The starting design was an antibody Fv, made of a heavy chain (HC) and a light chain (LC) variable domain, modelled against a RelE-like toxin from Typhavirus. All structures and binding outcomes described here were computed, and none was measured.

Target sequence: MSQFVKITRSARKHGVSKGRIRTAMRHANPTVVEAKGQVVFIGRDNRGTWLEVIARDGNRSPNELVVFHAMPLRWRPASHQR

Starting design: VH: EVQLVESGGGLVKPGGSLKLSCTASGFNFRTYHMSWVRQTPEKRLEWVAFIQLGSYKTYYPDTVKGRFTISRDNAENTLYLQMSSLKSEDTAIYYCARTGIDDNPYWGLGTTLTVSS VL: DIQMTQSPSSLSASLGGRVTITCKASQDISNYLAWYQHKPGKGPRLLIHYASTLQPGIPSRFSGSGSGRDYSFSISNLEPEDVATYYCLQEDGYFSFGAGTKLELK

Backbone model:
Amino acid sequence: MSQFVKITRSARKHGVSKGRIRTAMRHANPTVVEAKGQVVFIGRDNRGTWLEVIARDGNRSPNELVVFHAMPLRWRPASHQR
Amino acid sequence: EVQLVESGGGLVKPGGSLKLSCTASGFNFRTYHMSWVRQTPEKRLEWVAFIQLGSYKTYYPDTVKGRFTISRDNAENTLYLQMSSLKSEDTAIYYCARTGIDDNPYWGLGTTLTVSS
Amino acid sequence: DIQMTQSPSSLSASLGGRVTITCKASQDISNYLAWYQHKPGKGPRLLIHYASTLQPGIPSRFSGSGSGRDYSFSISNLEPEDVATYYCLQEDGYFSFGAGTKLELK
């Protein structure tokens, strides 16, 4: 089984490339928001920038994730961020 | 470290039932898609069940639909496969597998089901 | 039900050579196709996803191509560790494996 990641045009509106998004997702521990059917990834891209990436399950392949949001985090150090 | 440990396999007569378990550790189980895949004695790989993260949708091929049920217990980090109306064609090694973004799908070592008279 | 016809069922090739394995789907699967390597005593290993995307850590001598119903997988510069059974997997809606191809060295 492989996981398919599709990145929508709206996900790229903050100018983050597909490669940076995929890298951040691979280095994140995903968090499921069950009430919304969404998965949130907080991870570093290949430039070392922390990204917030949000995806939902795809409609065509059960294995597919559809990324609809990706944004740099530049102002919010987490409380566990030591 | 990531581990998936399957159990509950054995010898069952045709028409019988059996429930497989897969215990997960080393990752946040509830955030992953989970699957059952079997390897037949002829070394073919066959997908038998899939359960999505977050949405709880389940998917089955026609060969097992109505006979097999995938379920998960996120509190116990455990995946299940309930099998009924077993046939000799269901004889296989049953693997538990997770699917994630980390690019390396992880598979357990399998548990063997033999369906024989 | 999407059926996958994988060819050939077995291959014999020389070290340093090149082999090609094909899978034909019973309908258009829009590149929702993966290639797996399976060795005895180990779990299957994903090599290629979405028809042509090489997984991290997989040598570039592995490649995949194709579209629609017709897909190909190639290994160049064959090495002894490439002896395995190779499977295609379609992932469009449901999941179906090809019958597999055993690769042996001459």

Numbering runs sequentially along each chain rather than by an antibody scheme. Binder residues carry HC or LC, and all others belong to the target.

At the start, the target's Met1 sat between the two domains, against HC Ser35, HC Trp47, LC Tyr36 and LC Leu89. The target loop from Arg60 to Glu64 met both chains: HC Phe50 and LC Phe95 lay against Pro62 and Asn63, while LC Asp92 formed a salt bridge with Arg60. LC Tyr32 spanned this loop and Phe4, and HC Ile101 reached the helical residues Met25 and Arg26. Each swap was made on, and compared with, the best design so far, called the incumbent.

## Step 1: HC D102Y

Predicted affinity rose with HC D102Y in CDR-H3, and this design became the incumbent. The aspartate had only grazed Arg26, whereas the tyrosine rested against Val5, Met25 and Arg26. An aromatic ring can cover both hydrophobic side chains and the aliphatic stem of arginine, which probably outweighed losses elsewhere, including the contact of HC Ile101 with Met25.

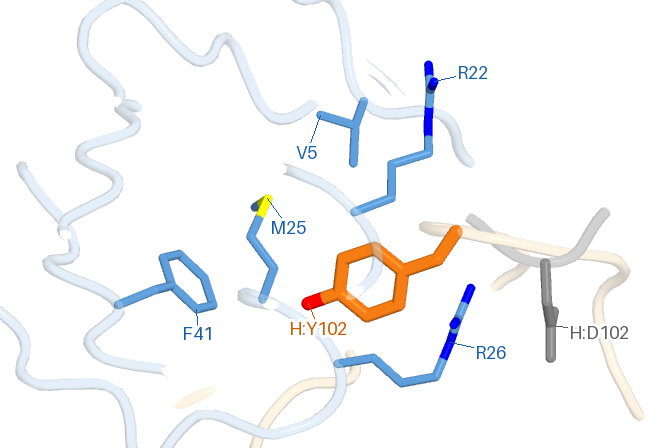
HC D102Y, with the old side chain in gray, the new one in orange, and target residues including Val5, Met25 and Arg26 in blue. In every panel, a dashed line is a polar contact in that particular model; the text follows the consensus of the predictions, so the two can differ.

## Step 2: HC G54M

HC G54M in CDR-H2 left predicted affinity about the same and was not kept. The glycine had hardly reached Val32; the methionine lay against Gly37, Gln38, Val39, Arg56 and Asp57, with a backbone hydrogen bond to Asp57. However, HC Asn28 lost its hydrogen bonds to the backbone of Arg26 and Ala28, so gains and losses may have cancelled.

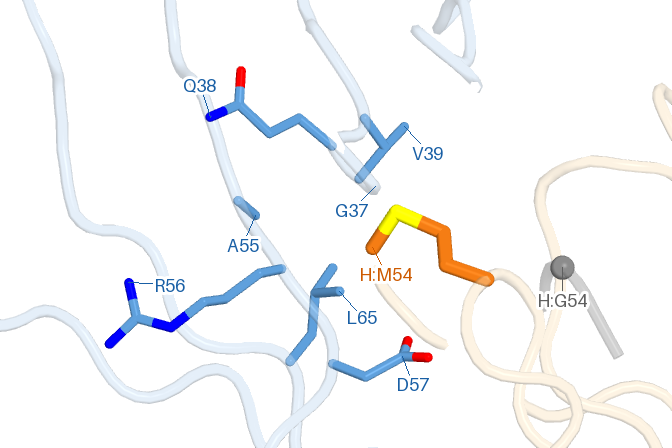
HC G54M beside target Gly37, Gln38, Val39, Arg56 and Asp57.

## Step 3: HC T31Y

The calculation disfavored HC T31Y in CDR-H1. The tyrosine kept the threonine's contact with Pro30 and added Val32, but hydrogen bonds from HC Asn28 to Arg26 and Ala28, and from HC Arg30 to Asn29, disappeared. The larger ring may have displaced its polar neighbors.

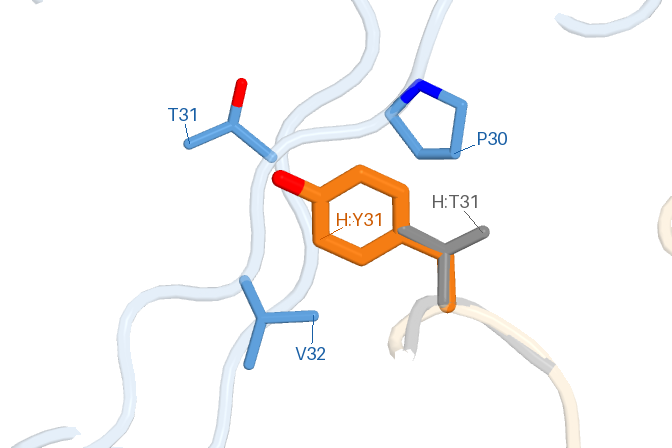
HC T31Y with target Pro30, Thr31 and Val32.

## Step 4: HC Y32D

HC Y32D, also in CDR-H1, was computed to be unfavorable. The tyrosine had only brushed Arg26, and the aspartate found no lasting partner. The same hydrogen bonds from HC Asn28 and HC Arg30 were lost, suggesting that the ring helped to position the loop despite having little contact of its own.

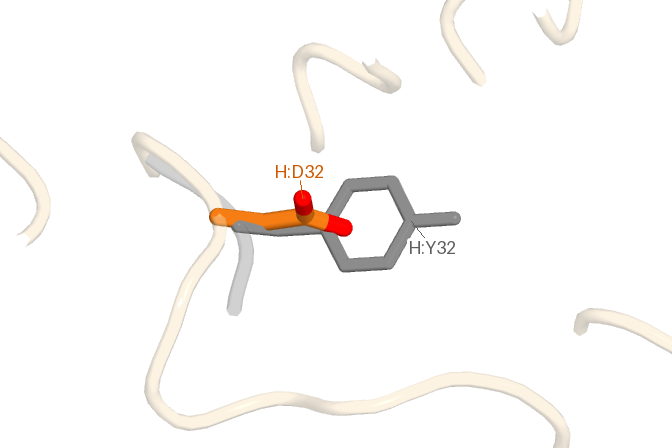
HC Y32D, with no target residue near enough to be drawn.

## Step 5: LC D92L

Predicted binding was essentially unchanged by LC D92L in CDR-L3, and the incumbent stayed. The salt bridge to Arg60 gave way to leucine packing against the same residue, while HC Tyr102 gained a backbone hydrogen bond to Gln3. The negative charge therefore appeared replaceable in this design.

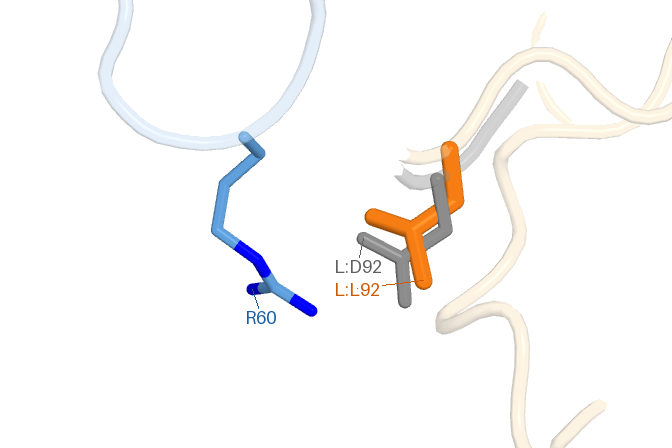
LC D92L next to target Arg60.

## Step 6: HC N28T

Predicted affinity fell with HC N28T in CDR-H1. The asparagine had hydrogen-bonded to the backbone of Arg26 and Ala28, at the end of the target helix, whereas the threonine made no stable contact. Its shorter, branched side chain probably could not place a hydroxyl where the amide had reached.

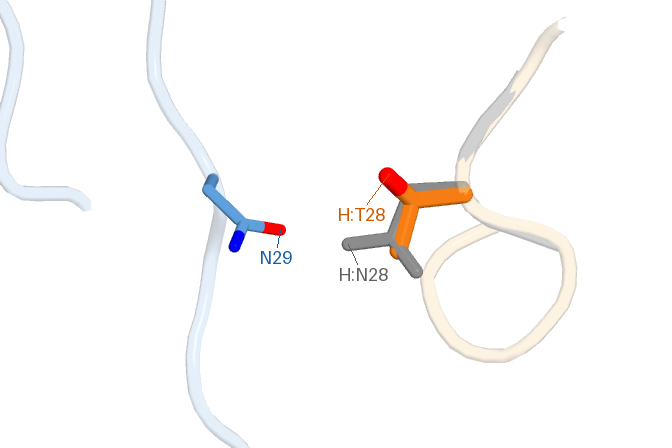
HC N28T near target Asn29.

## Step 7: LC D92E

LC D92E was predicted to diminish binding. The glutamate kept the salt bridge to Arg60 and added a backbone hydrogen bond, but the binder moved on the target, and HC Asn28 and HC Arg30 lost their bonds to Arg26, Ala28 and Asn29. Accommodating an extra methylene may thus have disturbed a distant part of the interface, even with the charge conserved.

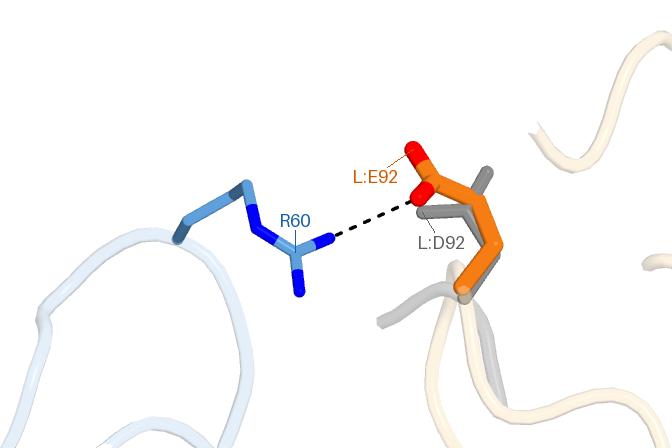
LC D92E alongside target Arg60.

## Step 8: HC G100D

Predicted affinity rose sharply with HC G100D in CDR-H3, which joined HC D102Y in the incumbent. The glycine had made only glancing contact with Met1 and Gln3; the aspartate lay against Phe4. HC Thr31 gained contact with Arg26 and a hydrogen bond to the Met25 backbone, and HC His33 gained one to the Asn63 backbone. Meanwhile, Met1 lost its contacts with HC Ser35, HC Trp47 and LC Tyr36. Aspartate is not an obvious partner for phenylalanine, so the benefit more likely came from this wider rearrangement.

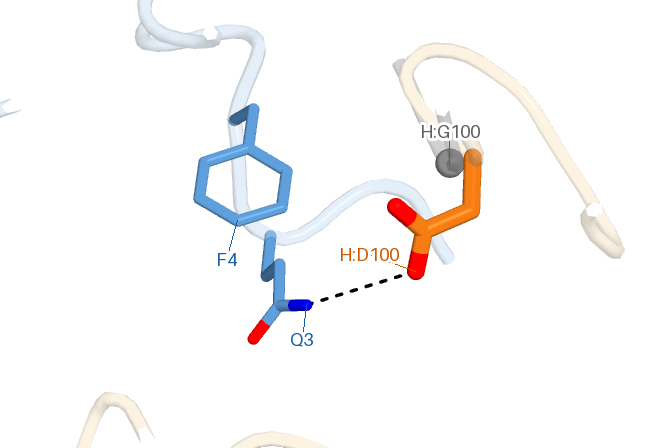
HC G100D with target Gln3 and Phe4.

## Step 9: LC D92W

LC D92W was strongly disfavored by the calculation. The tryptophan still touched Arg60 but could not form the salt bridge, and the newly gained hydrogen bonds of HC Thr31 and HC His33 were lost. Since leucine had been tolerated, albeit in the previous incumbent, bulk seemed a likelier cause than loss of charge alone.

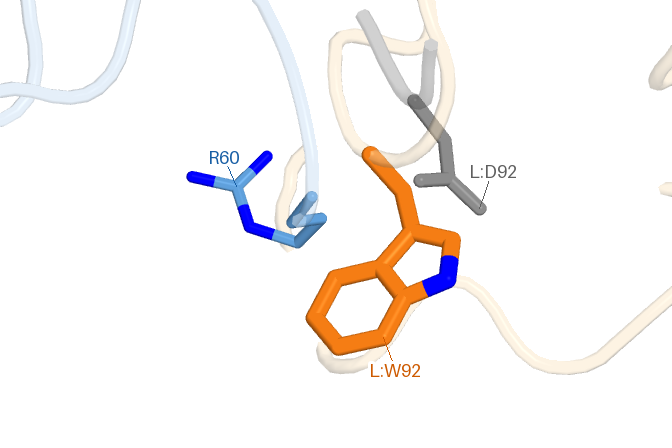
LC D92W beside target Arg60.

## Step 10: LC Y32K

With LC Y32K in CDR-L1, predicted affinity fell steeply. The tyrosine had lain against both Phe4 and Arg60, but the lysine retained only Phe4. The binder shifted, and HC Asn28 lost its bonds to the target backbone. A flexible, positive side chain was presumably a poor substitute for a flat ring beside an arginine.

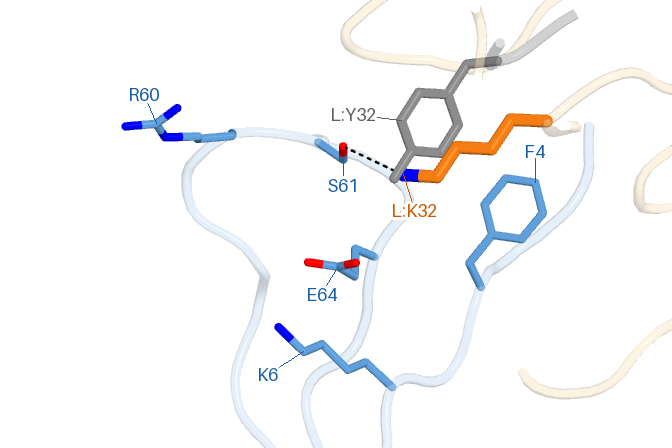
LC Y32K among target Phe4, Lys6, Arg60, Ser61 and Glu64.

## Step 11: HC Y32K

HC Y32K was computed to be highly unfavorable. The tyrosine's marginal contact with Arg26 gave way to no persistent contact, the binder changed position, and HC Asn28 again lost its bonds. Both an acidic and a basic replacement had now fared poorly, pointing to the missing ring as the common cause.

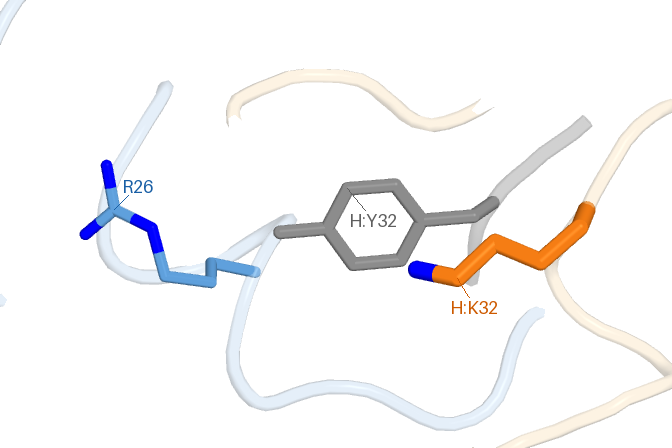
HC Y32K near target Arg26.

## Step 12: HC L53I

HC L53I in CDR-H2 made no appreciable difference to predicted affinity and was not carried forward. Like the leucine, the isoleucine sat against Pro30 and Phe41. Elsewhere, HC Asp100 gained a hydrogen bond to Asn63 as HC Gln52 lost one to Asp57. This hydrophobic patch seemed to accept either aliphatic shape.

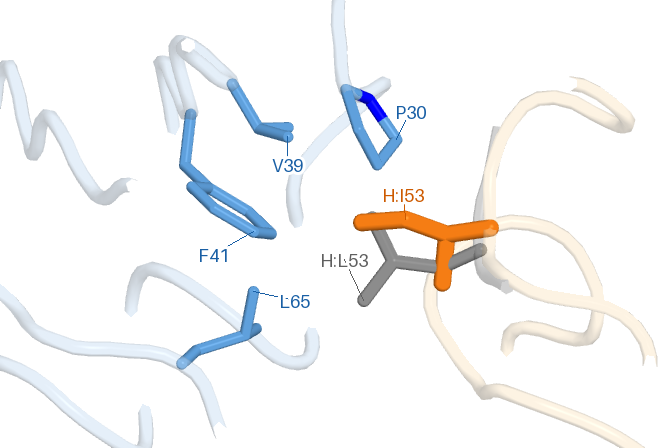
HC L53I with target Pro30, Val39, Phe41 and Leu65.

## Step 13: HC L53F

HC L53F was predicted to diminish binding greatly. The phenylalanine kept Pro30 but exchanged Phe41 for Val39 and Leu65, while HC Thr31 and HC His33 lost their hydrogen bonds to the target backbone. Set beside the neutral isoleucine swap, this suggested that the ring was too large to fit without disturbing CDR-H1.

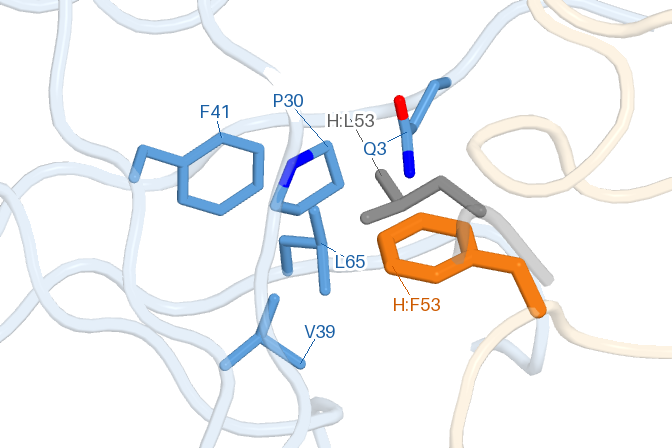
HC L53F among target Gln3, Pro30, Val39, Phe41 and Leu65.

## Step 14: LC G93P

The calculation disfavored LC G93P in CDR-L3. The glycine had formed a backbone-to-backbone hydrogen bond with Arg60, whereas the proline only skimmed Arg60, Ser61 and Pro62. LC Ser30 also lost its bond to Arg60. Proline lacks an amide hydrogen and restricts backbone geometry, and either property could have been responsible.

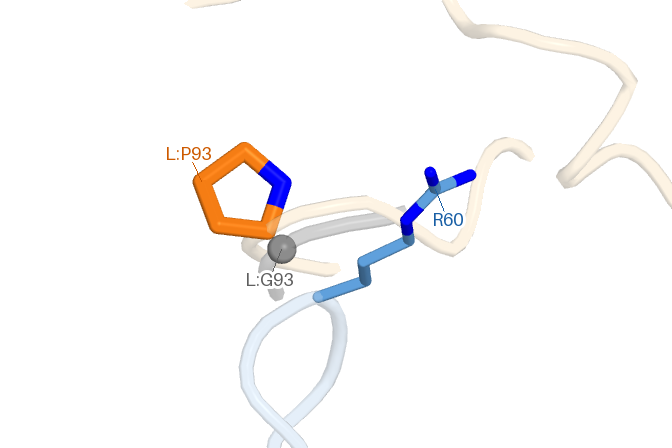
LC G93P next to target Arg60.

## Step 15: HC I101M

Predicted affinity held about level with HC I101M in CDR-H3, and the incumbent was retained. Both residues made a hydrogen bond to Ser2 through their own backbone, which may explain why exchanging one hydrophobic side chain for another mattered little.

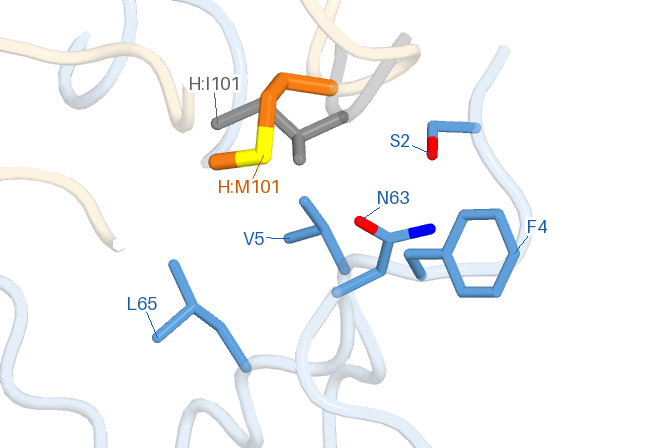
HC I101M with target Ser2, Phe4, Val5, Asn63 and Leu65.

## The final design and the target's preferences

The best design carried HC D102Y and HC G100D. Its predicted affinity was far above that of the start, although its interface was modelled with only moderate confidence.

Final design: VH: EVQLVESGGGLVKPGGSLKLSCTASGFNFRTYHMSWVRQTPEKRLEWVAFIQLGSYKTYYPDTVKGRFTISRDNAENTLYLQMSSLKSEDTAIYYCARTDIYDNPYWGLGTTLTVSS VL: DIQMTQSPSSLSASLGGRVTITCKASQDISNYLAWYQHKPGKGPRLLIHYASTLQPGIPSRFSGSGSGRDYSFSISNLEPEDVATYYCLQEDGYFSFGAGTKLELK

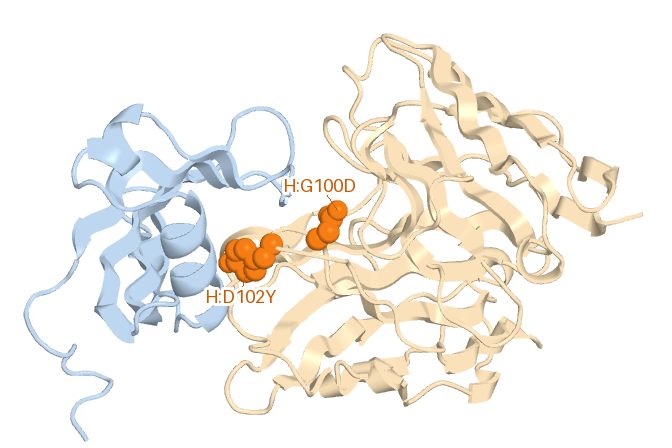
The whole final complex, with the target in pale blue, the binder in pale orange, and the HC G100D and HC D102Y side chains as orange spheres.

In CDR-H3, the predictions favored an aromatic HC Tyr102 over Val5, Met25 and Arg26, and HC Asp100 rather than glycine beside Phe4. Around the target helix, they favored an intact CDR-H1, with the amide of HC Asn28 and the small, polar HC Thr31 bonding to the target backbone, and the ring of HC Tyr32 apparently supporting them. The Pro30 and Phe41 patch suited leucine or isoleucine at HC position 53. Around Arg60, the favored set was an aromatic LC Tyr32, the bonding backbone of LC Gly93, and aspartate at LC position 92, where leucine was also tolerated when tried.

The predictions argued against bulky rings at HC positions 31 and 53, glutamate or tryptophan at LC position 92, charged replacements for Tyr32 in either chain, threonine at HC position 28 and proline at LC position 93. Added local contacts brought no predicted gain when they came at the expense of the CDR-H1 hydrogen bonds to the target backbone.